# A minibinder against a DUF3221 domain-containing protein

The starting design is a 93-residue minibinder that rests its third helix, with help from its first, against loops of a DUF3221 domain-containing protein from Alteribacillus. Nothing here is measured: structures and binding effects alike are computational predictions.

Target sequence: MTACNEKTGSAPGMTGYVVDKRGSEVLVVASEPKDYSETGGQEEFFSAIWFSNAADNADIGHKVEVWYEVVAESYPGQSKADHMEVLPSEKPEGAHLTEQEAVKQALDEKNIQGILAITDIDYQPDRNQWRIEITTHEKTHTITVADS

Starting design: MSLAEKAKEVLKEIKKYDKNNPEYKKLLLKAIDGGIEFVDKNPEANGEEYEAFLSGLLKVAKKGIISRKQINYSNKKEFRQFYLELREEVLSQ

Computed backbone of the complex, before any changes:
Amino acid sequence: MTACNEKTGSAPGMTGYVVDKRGSEVLVVASEPKDYSETGGQEEFFSAIWFSNAADNADIGHKVEVWYEVVAESYPGQSKADHMEVLPSEKPEGAHLTEQEAVKQALDEKNIQGILAITDIDYQPDRNQWRIEITTHEKTHTITVADS
Amino acid sequence: MSLAEKAKEVLKEIKKYDKNNPEYKKLLLKAIDGGIEFVDKNPEANGEEYEAFLSGLLKVAKKGIISRKQINYSNKKEFRQFYLELREEVLSQ
């Protein structure tokens, strides 16, 4: 039923990864940055919003597209999703983990503080691992996840 | 010079100095004052816009400056207060 509404032709307001949960809400952090340098802000800035009305199958490590209208004036923002689509999690040829599973492990294995943008995901079959970049306000962290 | 241009100039210039140089402290305080000015002059900005400005500043701030806590932007005074607290922390060093 919910799949039908995602084909109305409108672009989602946000595309990004679920990086945290609280109750029935999920924190989505955009996978593509915004440039606020024209107003004196950060040149590479990642939107982050806590969404209520999240898709039932959304979990940490999933990539999602979210349609929404009003965002509370906080950071992270807070909004009610009009609709949320969980994108298929790829399993590269030869991989034991899906992309979602690898991202979730990267998020769990380090105590990285702040708003966690998933900025690169690279499956490395010759090393049986995933390389995942997590970017925060302060720096980019490179996390290696064993593909097992 | 616009506030955006002033901010870019300060953040670029501060990179030339090590944190022990007196010019570093002067430039950091100037950037913080720019943040207070941004909040005061942009009442229509949303929370993301305020955070984007603050995040740019915090990238150049050295360890030991005030730990960031969650801000509710329905109260812009809280963002302004963070800049004031950061300013006091820098002055105490």

On helix 3, E48 forms a salt bridge with target K34, hydrogen-bonds to Y36 and S47, and lies against F45. Binder E49 touches target Y36, and E51 meets target F45 and Y75. Binder A52 sits against target Y36 and F45 and shares a backbone hydrogen bond with Q42. Binder F53 covers target T39 and G40, while S55 and K59 reach target Q42. From helix 1, A4 touches target T39 and K8 touches target S37.

## 1. E51Q

If E51Q is made, binding to the target is predicted to be better. The glutamine keeps the contacts with target F45 and Y75, and binder N72 now meets target P76. A neutral amide probably costs less to bury against those rings than a carboxylate. This design becomes the incumbent, the best so far, on which subsequent changes are made.

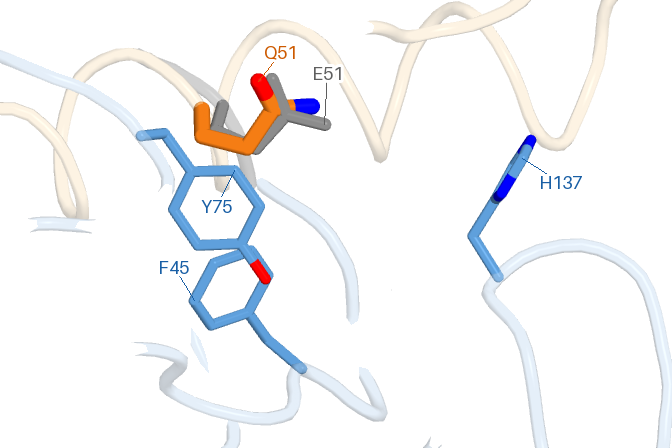
E51Q, with the old side chain gray, the new one orange, and target F45, Y75 and H137 blue. Throughout, dashed lines are the polar contacts of just the one model drawn; the text follows the consensus of the predictions, so the two can differ.

## 2. Q70M and Y73H

This variant is predicted to bind less tightly than the incumbent. Binder H73 keeps the backbone hydrogen bond to target Y75, while M70 loses glutamine's glancing contacts with target I115 and H137. Binder K59 gains contact with target Q42. Neither change can be blamed separately, and both are dropped.

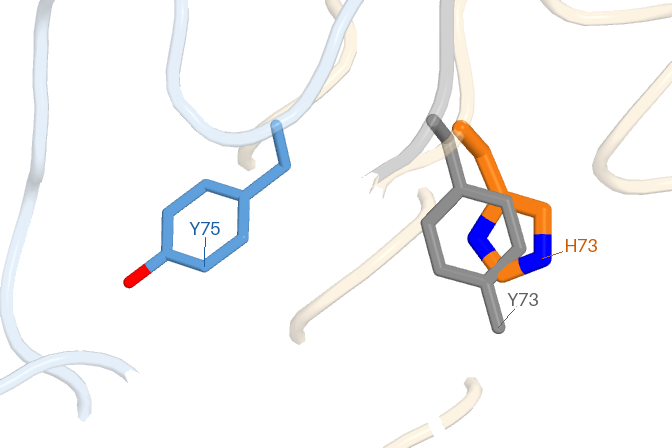
Y73H beside target Y75.

## 3. A4E and E48R

The double mutant is expected to bind far less avidly than the incumbent. It has no reliable modelled placement. Arginine reverses the charge facing target K34, and glutamate brings bulk and charge beside target T39; either could be responsible.

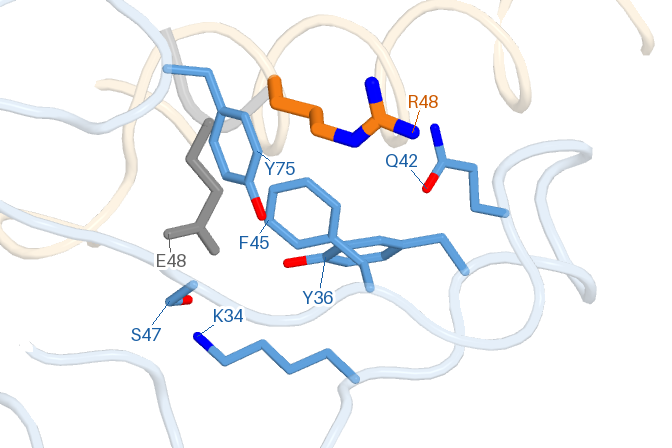
E48R with target K34, Y36, Q42, F45, S47 and Y75.

## 4. L54A

With L54A, binding is predicted to be poorer. Neither side chain contacts the target consistently, yet binder N72 loses target P76. The effect looks indirect: perhaps the leucine supports the binder's own fold around helix 3.

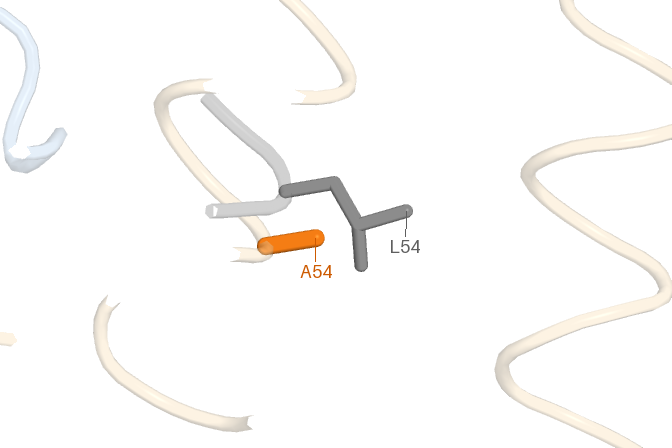
L54A, with no target residue near enough to draw.

## 5. Q51E and S74A

Together, Q51E and S74A are computed to loosen binding. The restored glutamate still meets target F45 and Y75 and even hydrogen-bonds to H137. Binder A74, like the serine, only grazes target E73 and S74. Undoing design 1 is the likely cost, despite the added hydrogen bond.

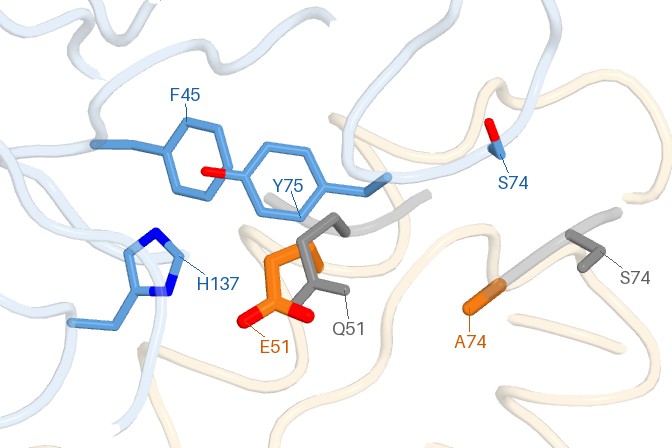
Q51E and S74A with target F45, S74, Y75 and H137.

## 6. A52V and S74T

This mutant is expected to bind far less avidly than the incumbent. No convincing complex emerges. Binder A52 lies against target Y36 and F45, where a branched valine may not fit, although the accompanying loop change prevents a clean assignment.

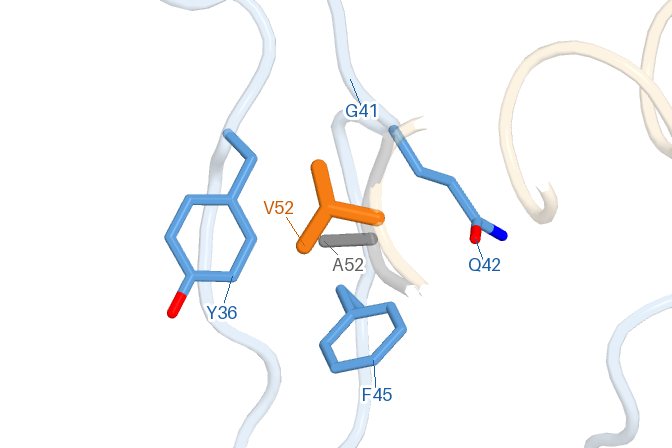
A52V with target Y36, G41, Q42 and F45.

## 7. S74P

If S74P is made, binding is predicted to be poorer. Proline brushes target Y75 as well as E73 and S74. Binder E49 gains contact with target Y36, but N72 loses target P76. Proline's restricted backbone may distort this binder loop.

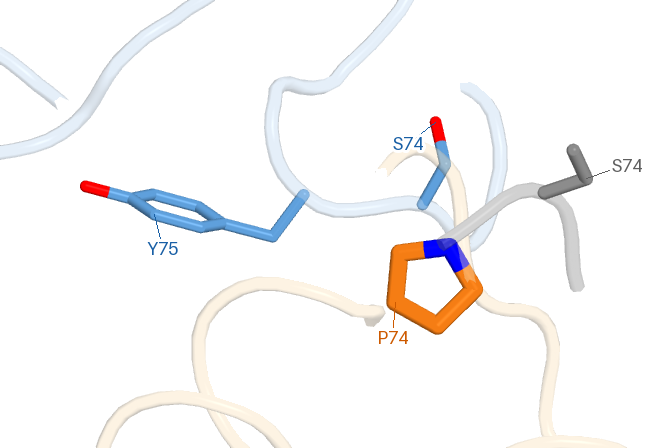
Binder S74P near target S74 and Y75.

## 8. N46Q and Q70D

This variant is predicted to bind less tightly than the incumbent. Binder N46 skims target V71, A72 and E73, whereas glutamine skims only E73. Binder D70 loses the faint contacts with target I115 and H137. Such marginal contacts give no firm explanation.

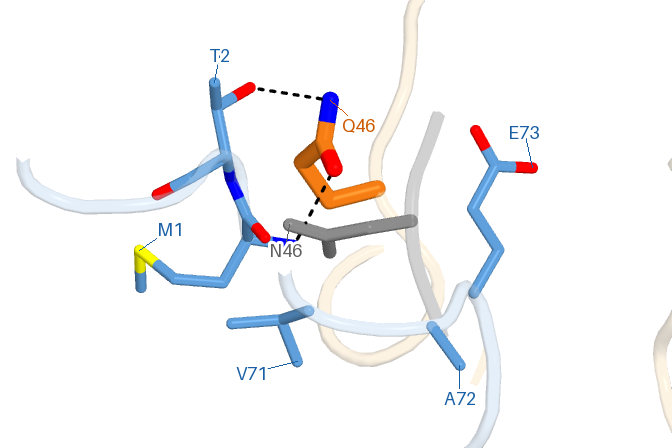
N46Q with target M1, T2, V71, A72 and E73.

## 9. A4S

The A4S mutant is expected to bind far less avidly than the incumbent. Serine stays against target T39 and adds a hydrogen bond to the E38 backbone, while binder E48 gains packing against target K34. These gains do not explain the result; stripping water from the hydroxyl may cost more than the bond returns.

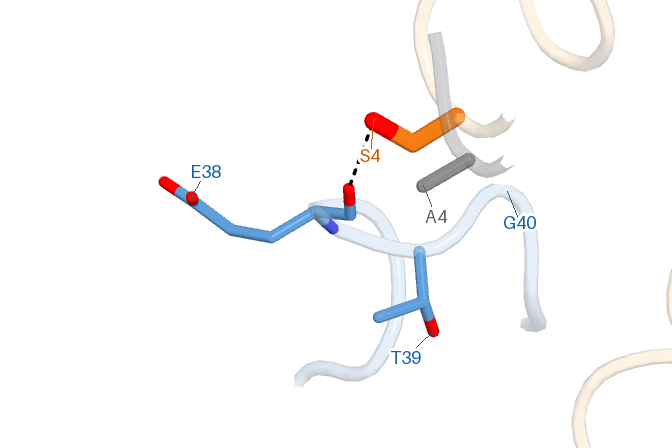
A4S beside target E38, T39 and G40.

## 10. E48M

With E48M, binding is predicted to be much poorer. The binder can no longer be placed with confidence. Methionine could in principle lie against target Y36 and F45, but cannot replace the salt bridge to K34 or the hydrogen bonds to Y36 and S47.

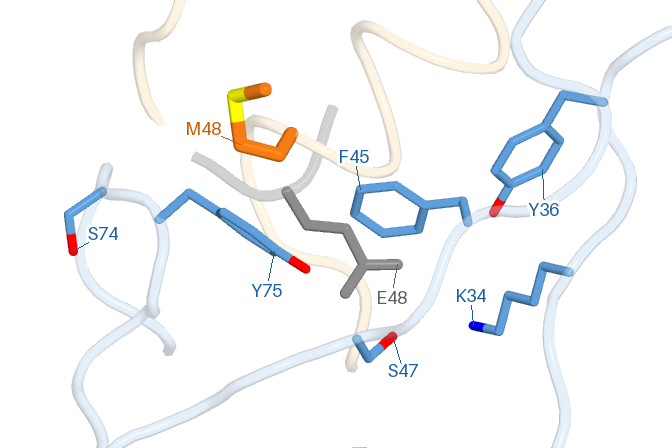
E48M with target K34, Y36, F45, S47, S74 and Y75.

## 11. E48L

Taken alone, the E48L variant is computed to bind far less tightly than the incumbent. Again there is no dependable bound arrangement. A second hydrophobic replacement faring so badly suggests that this site, despite its aromatic rings, needs the carboxylate's polar interactions.

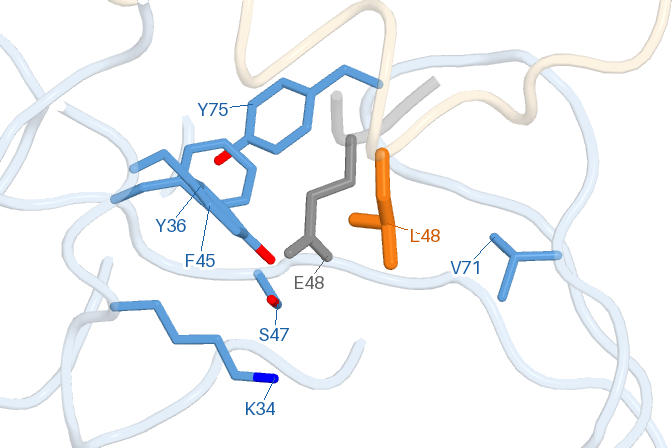
E48L with target K34, Y36, F45, S47, V71 and Y75.

## 12. L11K and S74A

This mutant is expected to bind about as the incumbent does. Both positions stay peripheral: K11 grazes target G41 in addition to G40, and A74 adds a light touch on target Y75. Alanine seems tolerable here, which fits Q51E being the liability in design 5. The incumbent still carries only E51Q.

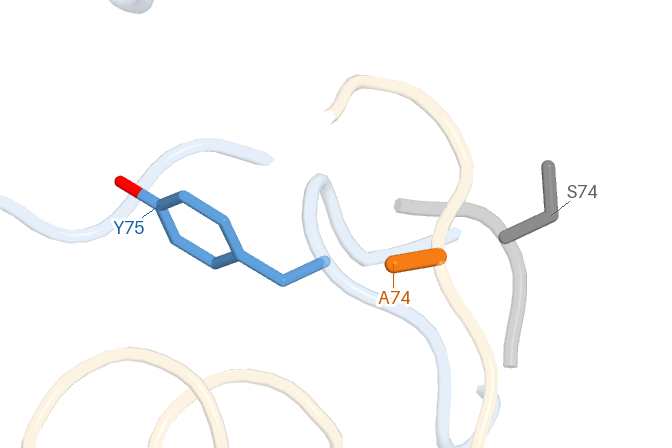
S74A near target Y75, with the old binder laid onto the new pose.

## 13. S55N

If S55N is made, binding is predicted to be better. Serine simply rests against target Q42; asparagine hydrogen-bonds to it and also reaches H137. Binder E49 gains contact with target Y36, and binder Y73 with target E73. The longer amide plausibly bridges a gap that serine cannot. S55N is carried forward.

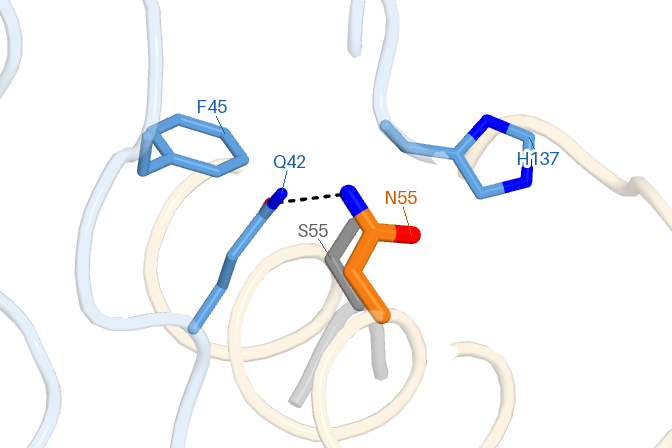
S55N with target Q42, F45 and H137.

## 14. A61I and Q70L

This variant is predicted to bind more tightly than the incumbent. Position 61 has no persistent target contact before or after. Binder Q70, which in the incumbent hydrogen-bonds to target H137, becomes a leucine that only brushes it. Meanwhile the binder's G47 backbone gains a hydrogen bond to target E73, and N72 shifts from target P76 to Y75. The benefit may come from resettled loops, with neither change isolated. Both are kept.

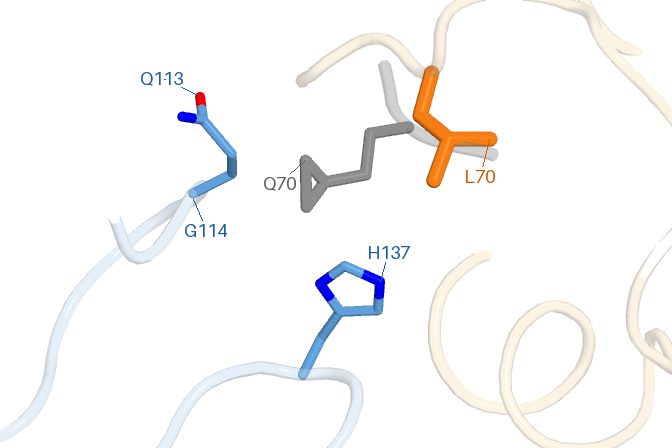
Q70L with target Q113, G114 and H137.

## 15. A52K

The A52K mutant is expected to bind far less avidly than the incumbent. As in the valine design, no trustworthy pose results, and this time position 52 changes alone. The space against target Y36 and F45 probably admits only a small side chain if the backbone is to reach Q42.

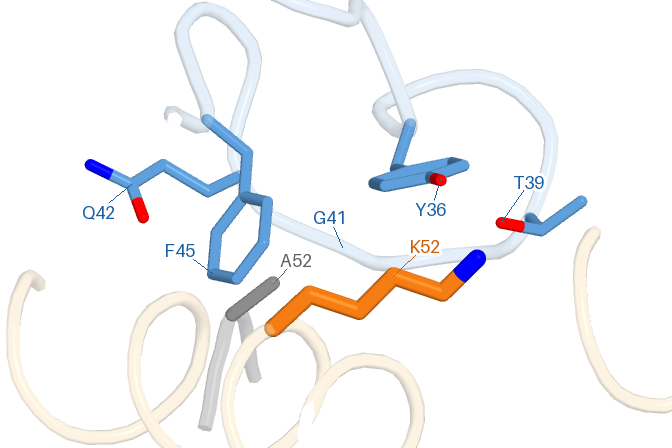
A52K with target Y36, T39, G41, Q42 and F45.

## 16. K8A and N55S

If K8A and N55S are made, binding is predicted to be much poorer. Alanine loses lysine's hydrogen bond to the target S37 backbone, and serine loses the one to target Q42. Binder G47 also gives up a bond to target E73, while L58 and N72 leave target H137 and Y75, respectively. Binder K59 gains target Q42. Design 13 implicates the reversion, but K8A's share is unknown.

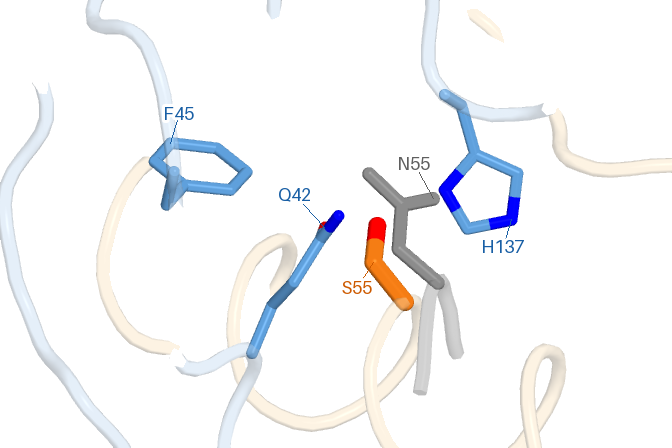
N55S with target Q42, F45 and H137.

## 17. E48Q and F53W

This variant is computed to bind far less tightly than the incumbent. Binder Q48 hydrogen-bonds to the target A48 backbone but loses the K34 salt bridge and the bonds to Y36 and S47. Binder W53 spreads over target T39, G40 and G41 and bonds to the T39 backbone. Losing the carboxylate fits the earlier results at position 48, though tryptophan may contribute.

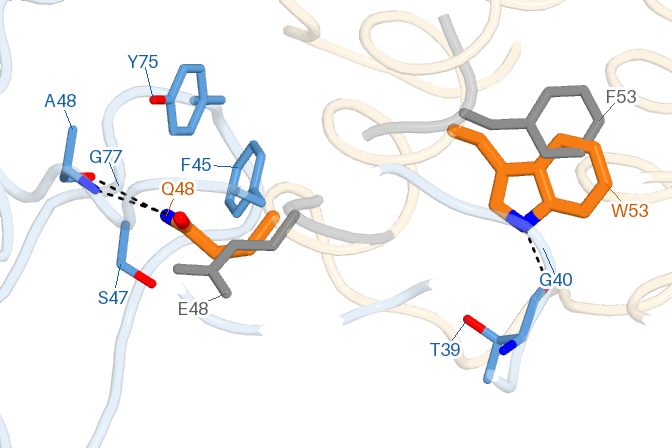
E48Q and F53W with target T39, G40, F45, S47, A48, Y75 and G77.

## 18. F53L and N55L

The double mutant is expected to bind less avidly than the incumbent. Binder L53 only skims the stretch around target T39 and G40 that phenylalanine covers. Binder L55 touches target Q42, F45 and H137 but cannot hydrogen-bond through its side chain. Either loss could matter, and new contacts, including binder L11 against target G40, apparently do not compensate.

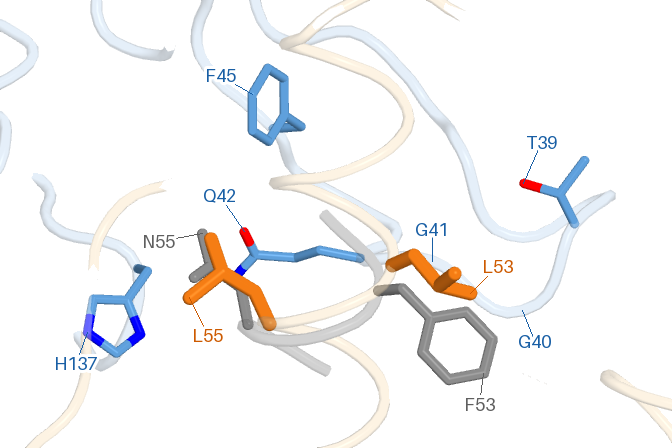
N55L and F53L with target T39, G40, G41, Q42, F45 and H137.

## What this target wants

The best overall is design 14, carrying E51Q, S55N, A61I and Q70L. It is predicted to bind far better than the start, with a confidently modelled interface.

Final design: MSLAEKAKEVLKEIKKYDKNNPEYKKLLLKAIDGGIEFVDKNPEANGEEYQAFLNGLLKVIKKGIISRKLINYSNKKEFRQFYLELREEVLSQ

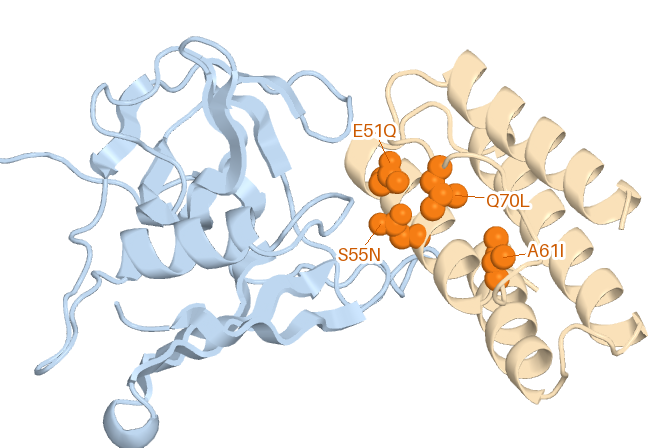
The final complex, with the target pale blue, the binder pale orange and side chains that differ from the start as orange spheres.

The predictions favor an interface carried by binder helix 3: glutamate at 48 for target K34, Y36 and S47; a neutral amide at 51 against target F45 and Y75; alanine at 52; and asparagine at 55 to hydrogen-bond with target Q42. They also favor keeping binder A4 and L54. Binder K8 and F53 look worth retaining, and I61 with L70 worth adopting, though that evidence comes only from paired changes.

They argue against removing the charge at binder position 48 or restoring it at 51, enlarging 52, making 4 polar, or placing proline at 74. An extra hydrogen bond alone is a poor guide, since several designs gain one and are still predicted to bind more weakly.